Mutating a minibinder against archaeal Rpo11

The target is the archaeal DNA-directed RNA polymerase subunit Rpo11: MELRVLEYTGKKLKFQILGEDHTFANILRKELWQDKNTKLAGYNLEHSLITAPNFVLETDGKDAKDVMEKAIQRLKKLNENLLTNLKKLF

Our starting design is a 93-residue minibinder: DDNYDTTLRLRLPRKGTEPDERDLTAQEVLEAVKEMIKQHPDAEKVGIEIEGQVSDEIVEEIVEFARSRGVKEVTIEMDDPDEGFRHYNYRLN

Structure prediction before any mutation:
């Protein structure tokens, strides 16, 4: 998995996630959207064999880089919570 | 699904096939969305699901029309088996 930044102007971030498909892209889009500072979150995936998911994130009141970092940290915490719950069951 | 006040599902013809009775042109998609928004003036969260895809210009027209009508959130999902998948959330405040 590789992150390639296509454009960054503070409140706008366009990027690709190489090596991923619509499943991860949709998870990331939903997490970005949870932040009330997000004005636009979305992606385009034209064929998983040809291109990587191409994201756009636009924010208001906060830097798009910070919104993206916080979203990724929430996803990380979600996975750790799931692992903790699994360990409690076995 | 995410607490939309109104949702509209639309279909464009698949490339290389005969149009179905339910198929719309891109312009007809735009007009159907505008009409749905007009008929739900209290809707704040609008969901639009498209089988196929429309151009970025049509998406922009949808978003700007929704904004002019006081819509707060628009979600547009396009699933085209030949072209790919697109999913966008707009906050229009």
């Amino acid at each position: 998995m590789e992150l390639r930044v296509l454009e960054y102007t503070g409140k706008k971030l366009k990027f690709q996630i190489l090596g991923e498909d619509h499943t991860f892209a949709n998870i990331l889009r939903k997490e970005l959207w949870q932040d009330k500072n997000t004005k636009l979150a979305g992606y385009n995936l034209e064929h998983s064999l040809i291109t990587a998911p191409n994201f756009v994130l636009e924010t208001d009141g906060k830097d798009a880089k910070d919104v993206m970092e916080k979203a990724i940290q929430r996803l990380k915490k979600l996975n750790e919570n799931l692992l903790t719950n699994l360990k409690k069951l076995f | 699904d995410d607490n939309y006040d109104t949702t509209l599902r639309l279909r464009l013809p698949r490339k290389g096939t005969e149009p179905d009775e339910r198929d719309l042109t891109a312009q007809e998609v735009l007009e159907a969305v505008k009409e749905m928004i007009k008929q739900h003036p209290d809707a704040e969260k609008v969901g639009i699901e498209i089988e196929g895809q429309v151009s970025d210009e049509i998406v922009e027209e949808i978003v700007e029309f929704a904004r002019s009508r006081g819509v707060k959130e628009v979600t547009i999902e396009m699933d085209d088996p030949d072209e790919g998948f697109r999913h966008y959330n707009y906050r229009l405040n």

Nothing here is measured in a lab: the structures and the outcomes are all computed predictions.

1. We begin with H87→I, taking the starting design as our reference. On the binder's fourth strand, H87 rests against target R29 and Y43 and shares a backbone hydrogen bond with Y43. This variant is predicted to be a stronger binder, and it becomes the reference. Isoleucine keeps the same contacts, so perhaps its nonpolar, strand-favoring side chain better suits the tyrosine ring and the arginine's hydrocarbon stem.

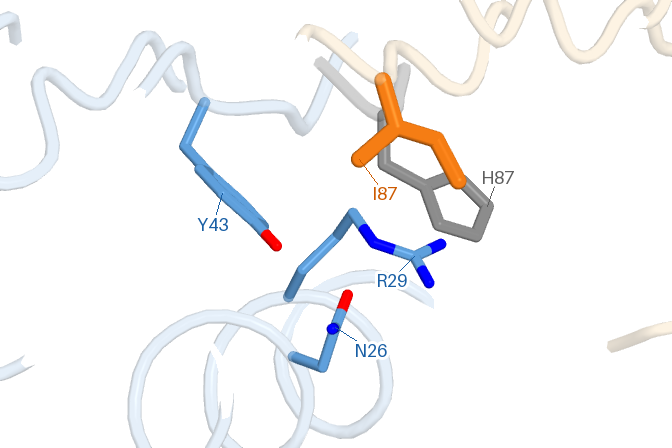
H87→I, with the old side chain in gray, the new one in orange, and target N26, R29 and Y43 in blue. The close-ups each come from a single predicted structure, whose polar contacts are dashed; the text follows the consensus of the predictions, so the two can differ.

2. Farther along that strand comes R91→Q. The arginine hydrogen-bonds to the target backbone at W33 and T38, lies against W33 and K39, and pairs its own backbone with K39. The variant loses much of its predicted affinity. It has no reliably modelled position on the target; glutamine may be too short to supply arginine's bonds.

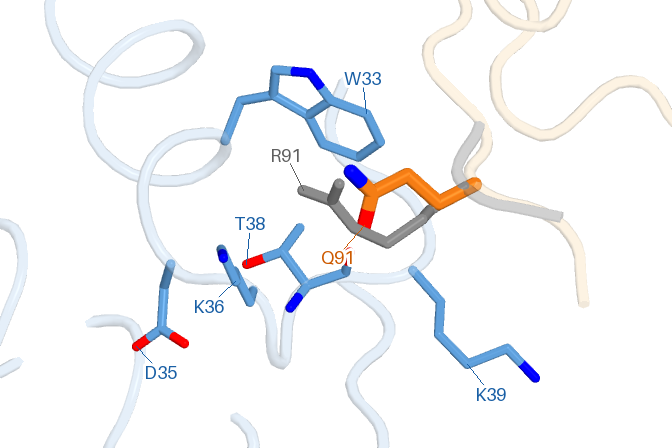
R91→Q laid onto the reference pose, beside target W33, T38 and K39.

3. Next is F85→V. In the reference, F85 touches target H22 and Y43 and makes a backbone hydrogen bond with L45. With valine, predicted affinity stays about where it was, and we keep F85. Valine gives up H22 but retains Y43 and the backbone bond, suggesting that a smaller hydrophobic group is enough.

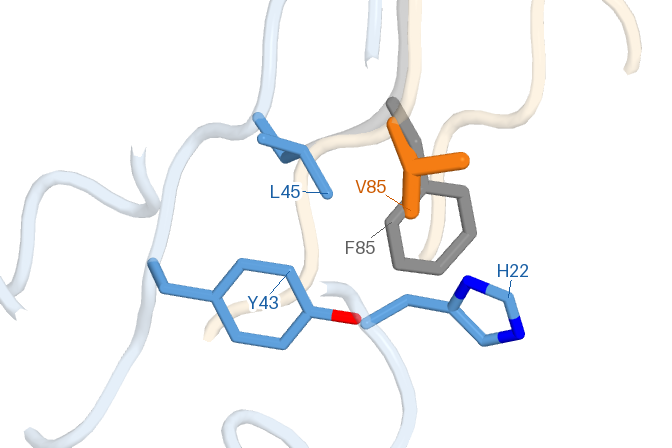
F85→V beside target H22, Y43 and L45.

4. Y90→L replaces a fourth-strand tyrosine that leans on target L40. This design is modelled as an about equally effective binder, so the reference stands. Leucine still meets L40, which suggests the ring is dispensable. Elsewhere, binder Y88 loses touch with target L40 and Y43, and binder R91 stops packing against K39, at no evident cost.

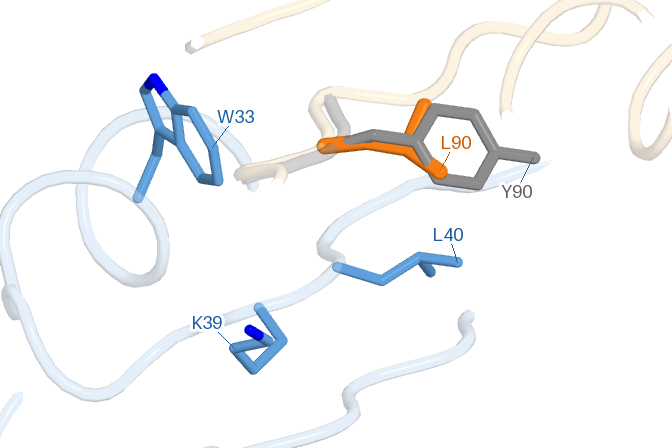
Y90→L near target W33, K39 and L40.

5. E83→Q removes a charge from a fourth-strand residue that only grazes target E46 and H47. The variant roughly keeps its predicted affinity and is not adopted. Glutamine brushes E46 alone, and the position seems too peripheral for its charge to matter.

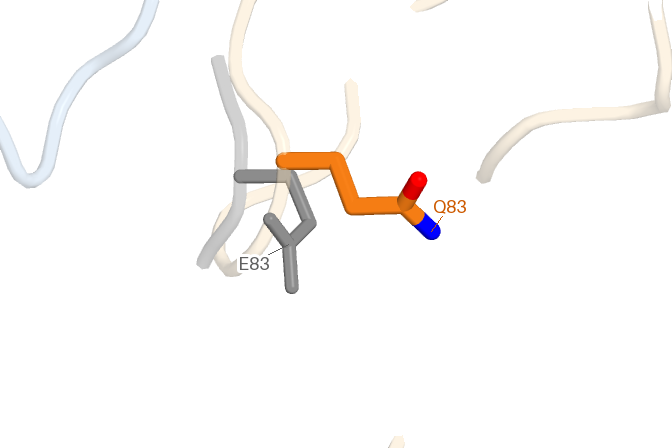
E83→Q, with no target residue near enough to draw.

6. I87→T changes the side chain lying against target R29 and Y43. With threonine, predicted affinity falls, and isoleucine stays. Both contacts and the backbone bond to Y43 survive. Threonine branches like isoleucine but is smaller and carries a hydroxyl, so nonpolar bulk probably counts here.

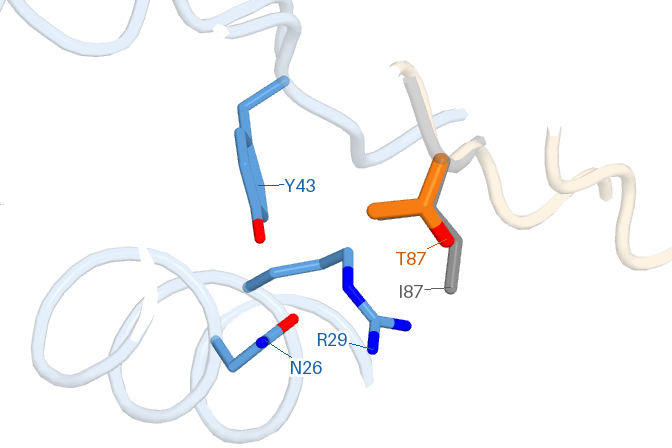
I87→T beside target N26, R29 and Y43.

7. F85→N puts a small amide in place of the ring that meets target H22 and Y43. We get a weaker predicted binder and set it aside. The backbone bond to L45 remains, but both side-chain contacts go, as does binder R91's hydrogen bond to target W33. Since valine is tolerated, the likely problem is the loss of hydrophobic packing on Y43.

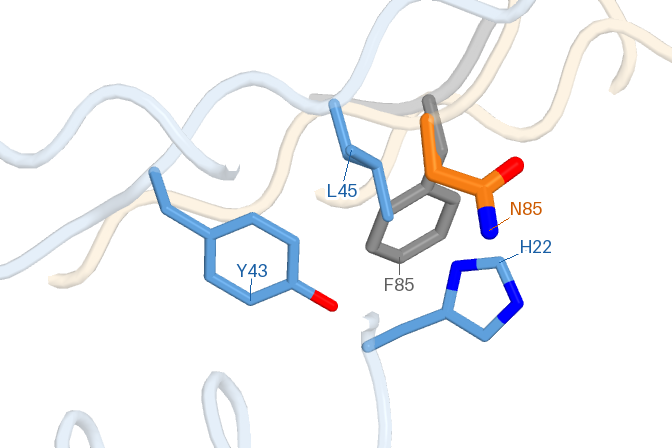
F85→N with target H22, Y43 and L45.

8. R91→I puts a branched hydrocarbon where arginine bonds to the backbone of target W33 and T38. The variant loses a great deal of computed affinity, so R91 stays. No dependable complex emerges, plausibly because isoleucine's side chain cannot donate hydrogen bonds.

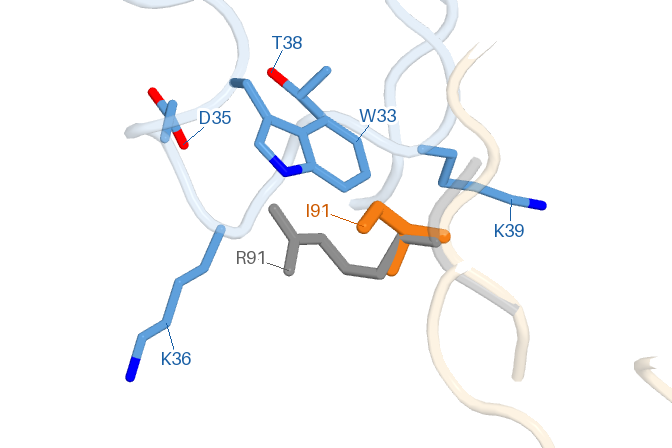
R91→I laid onto the reference pose, near target W33, T38 and K39.

9. On the binder's third strand, E73→A trims a glutamate resting on target W33. Predicted affinity holds about level, and the reference is unchanged. Alanine hardly reaches the tryptophan, so this contact appears to contribute little.

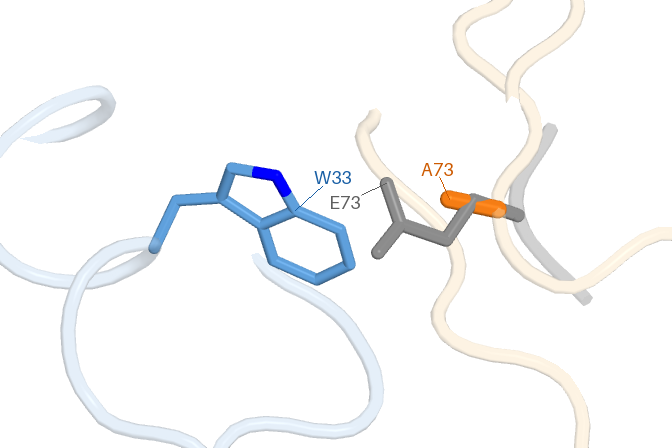
E73→A beside target W33.

10. On the second strand, G47→L adds a side chain to a binder position with no lasting target contact. This design is predicted to bind more strongly and becomes the reference, now carrying both I87 and L47. Leucine makes no steady contact with the target either, so the contacts do not explain the gain. It might stabilize the binder's own sheet, where glycine is generally a poor fit.

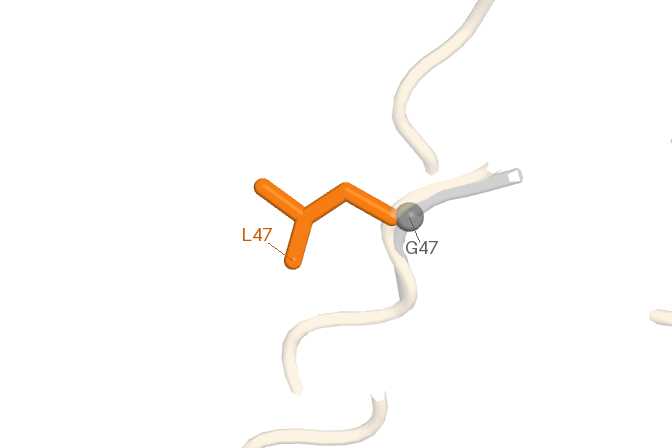
G47→L, with no target residue near enough to draw.

11. Back on the fourth strand, Y88→H alters a ring that covers target L40, G42 and V56. The variant loses predicted affinity, and we keep tyrosine. Histidine touches the same residues, and binder R91 even adds a hydrogen bond to the backbone of target D35. A smaller, more polar ring probably covers this nonpolar patch less well.

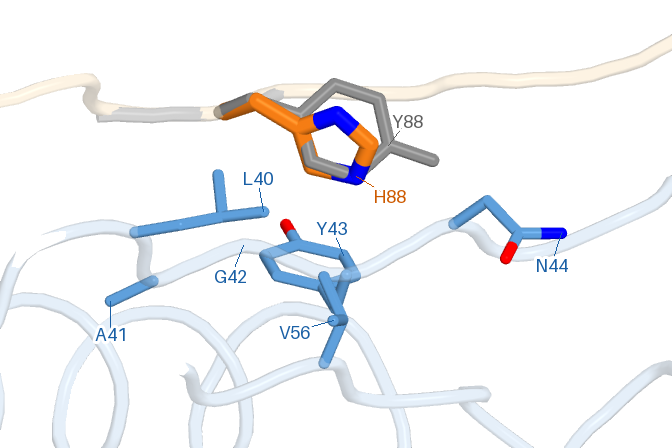
Y88→H among target residues including L40, G42 and V56.

12. We now see R91→Q with binder L47 in place, again replacing the arginine that bonds to the target backbone at W33 and T38. Predicted affinity falls sharply, and the reference stands. Once more the binder cannot be placed with confidence, so whatever L47 contributes does not seem to make up for the arginine.

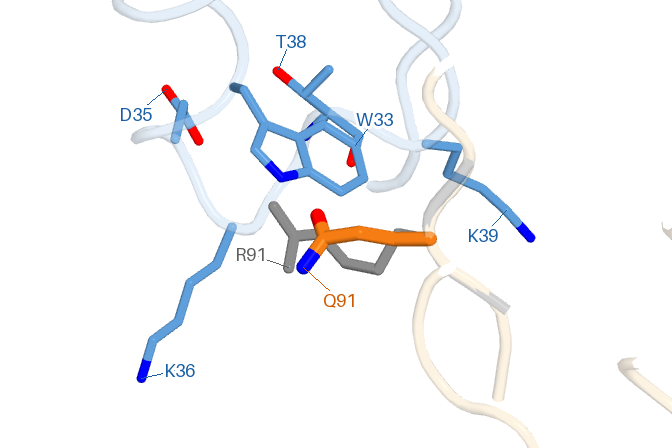
R91→Q overlaid on the reference pose, with target W33, T38 and K39.

13. R91→E reverses the charge of the side chain lying along target W33 and K39. The result is a far weaker predicted binder, which we leave behind. There is no trustworthy pose to inspect, but a carboxylate should be a poor partner for backbone carbonyl oxygens, which need hydrogen-bond donors.

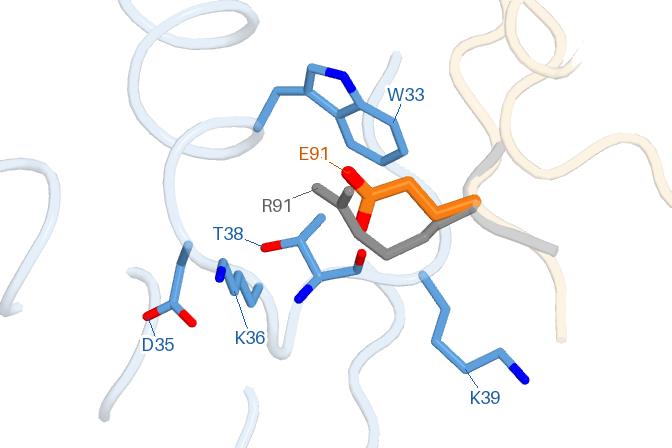
R91→E laid onto the reference pose, near target W33, D35, T38 and K39.

14. E73→K also reverses a charge, this time against target W33. The variant keeps about the same modelled affinity and is not carried forward. Lysine still rests on W33. Binder R91 gains a bond to the backbone of target D35, while binder P81 loses its backbone bond to target H47. The sign of the charge at position 73 appears unimportant.

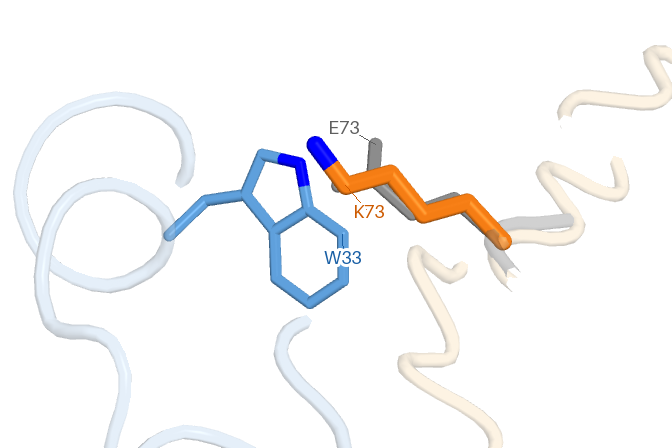
E73→K next to target W33.

15. R91→N shortens the side chain that reaches the backbone of target W33 and T38. With asparagine, computed affinity drops steeply, and arginine stays. Asparagine still touches W33 and K39 and keeps the backbone pairing with K39, but the bonds to W33 and T38 vanish. Packing alone is apparently not enough.

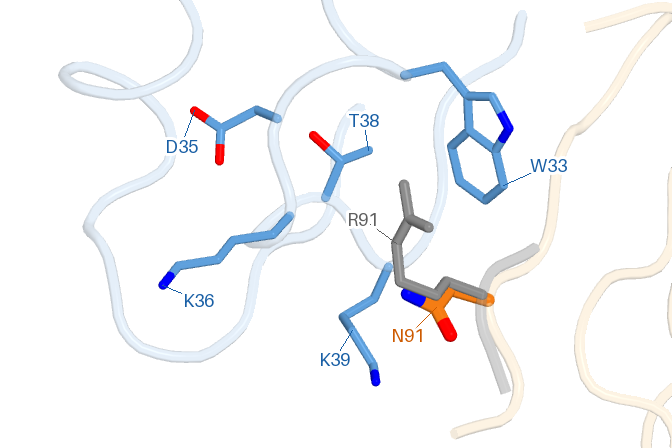
R91→N beside target W33, T38 and K39.

16. R91→K preserves the positive charge while changing the group that bonds to target W33 and T38. This design is predicted to be a much weaker binder, so the reference holds. Lysine retains the packing, the backbone pairing and the T38 bond, but bonds to the backbone of D35 instead of W33. That points to the reach and geometry of arginine's flat guanidinium group, beyond its charge.

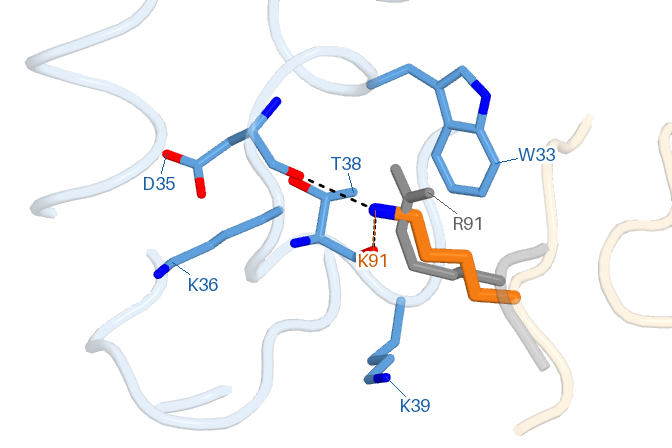
R91→K with target W33, D35, T38 and K39.

17. E73→Q neutralizes the glutamate lying on target W33. Expected affinity stays about where it was, and we retain E73. Glutamine keeps the contact, consistent with a position largely indifferent to the side chains tried.

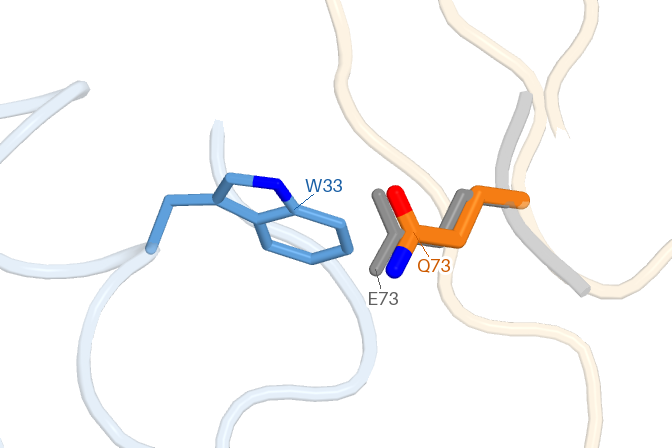
E73→Q alongside target W33.

18. R91→W brings a large aromatic group to where arginine meets target W33, T38 and K39. The variant loses predicted affinity heavily and is dropped. No convincing bound arrangement appears; the rigid indole probably cannot reproduce arginine's hydrogen bonds.

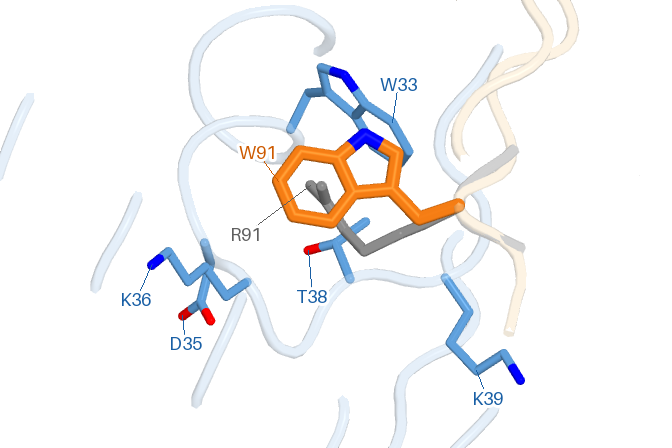
R91→W overlaid on the reference pose, beside target W33, T38 and K39.

19. I87→H restores the original residue against target R29 and Y43, now with binder L47 present. It makes a weaker predicted binder, and isoleucine stays. Histidine keeps those contacts and the backbone bond, though binder F85 loses touch with target H22. As in designs 1 and 6, a nonpolar side chain seems to suit this site better.

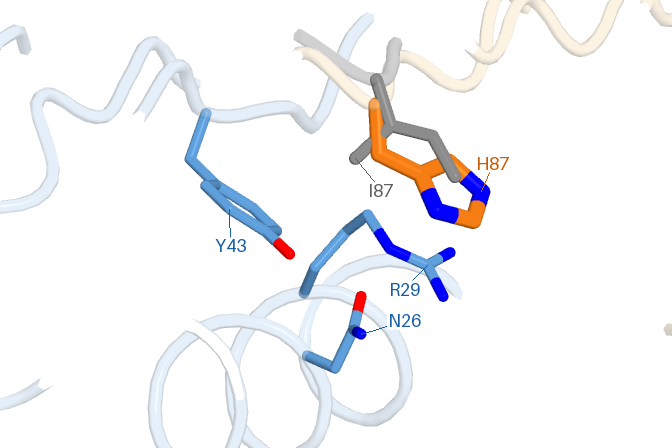
I87→H near target N26, R29 and Y43.

The best design overall is design 10, which carries H87→I and G47→L. It has a confidently modelled interface and is predicted to bind far better than the start.

Here is its sequence: DDNYDTTLRLRLPRKGTEPDERDLTAQEVLEAVKEMIKQHPDAEKVLIEIEGQVSDEIVEEIVEFARSRGVKEVTIEMDDPDEGFRIYNYRLN

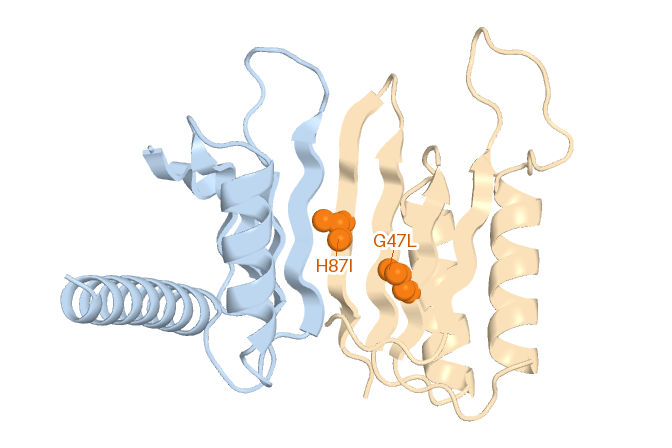
The final complex, with the target in pale blue, the binder in pale orange, and the side chains from H87→I and G47→L as orange spheres.

So what does this target want? The predictions favor a binder strand that pairs with the target's own, with binder residues 85, 87, 89 and 91 making backbone hydrogen bonds to target L45, Y43, A41 and K39, respectively. Above all, they favor arginine at 91, reaching the target backbone at W33 and T38. They also favor hydrophobic side chains around target Y43, with isoleucine at 87 and phenylalanine or valine at 85, and tyrosine at 88 over target L40, G42 and V56. Binder N89 hydrogen-bonds to target R29, and binder R86 rests on target N44, but neither has been varied.

Away from the interface, leucine is preferred to glycine at binder position 47, while positions 73, 83 and 90 tolerate the mutations tried. What the predictions argue against is a polar side chain at 85 or 87, histidine at 88 and, most strongly, replacing R91, even with lysine.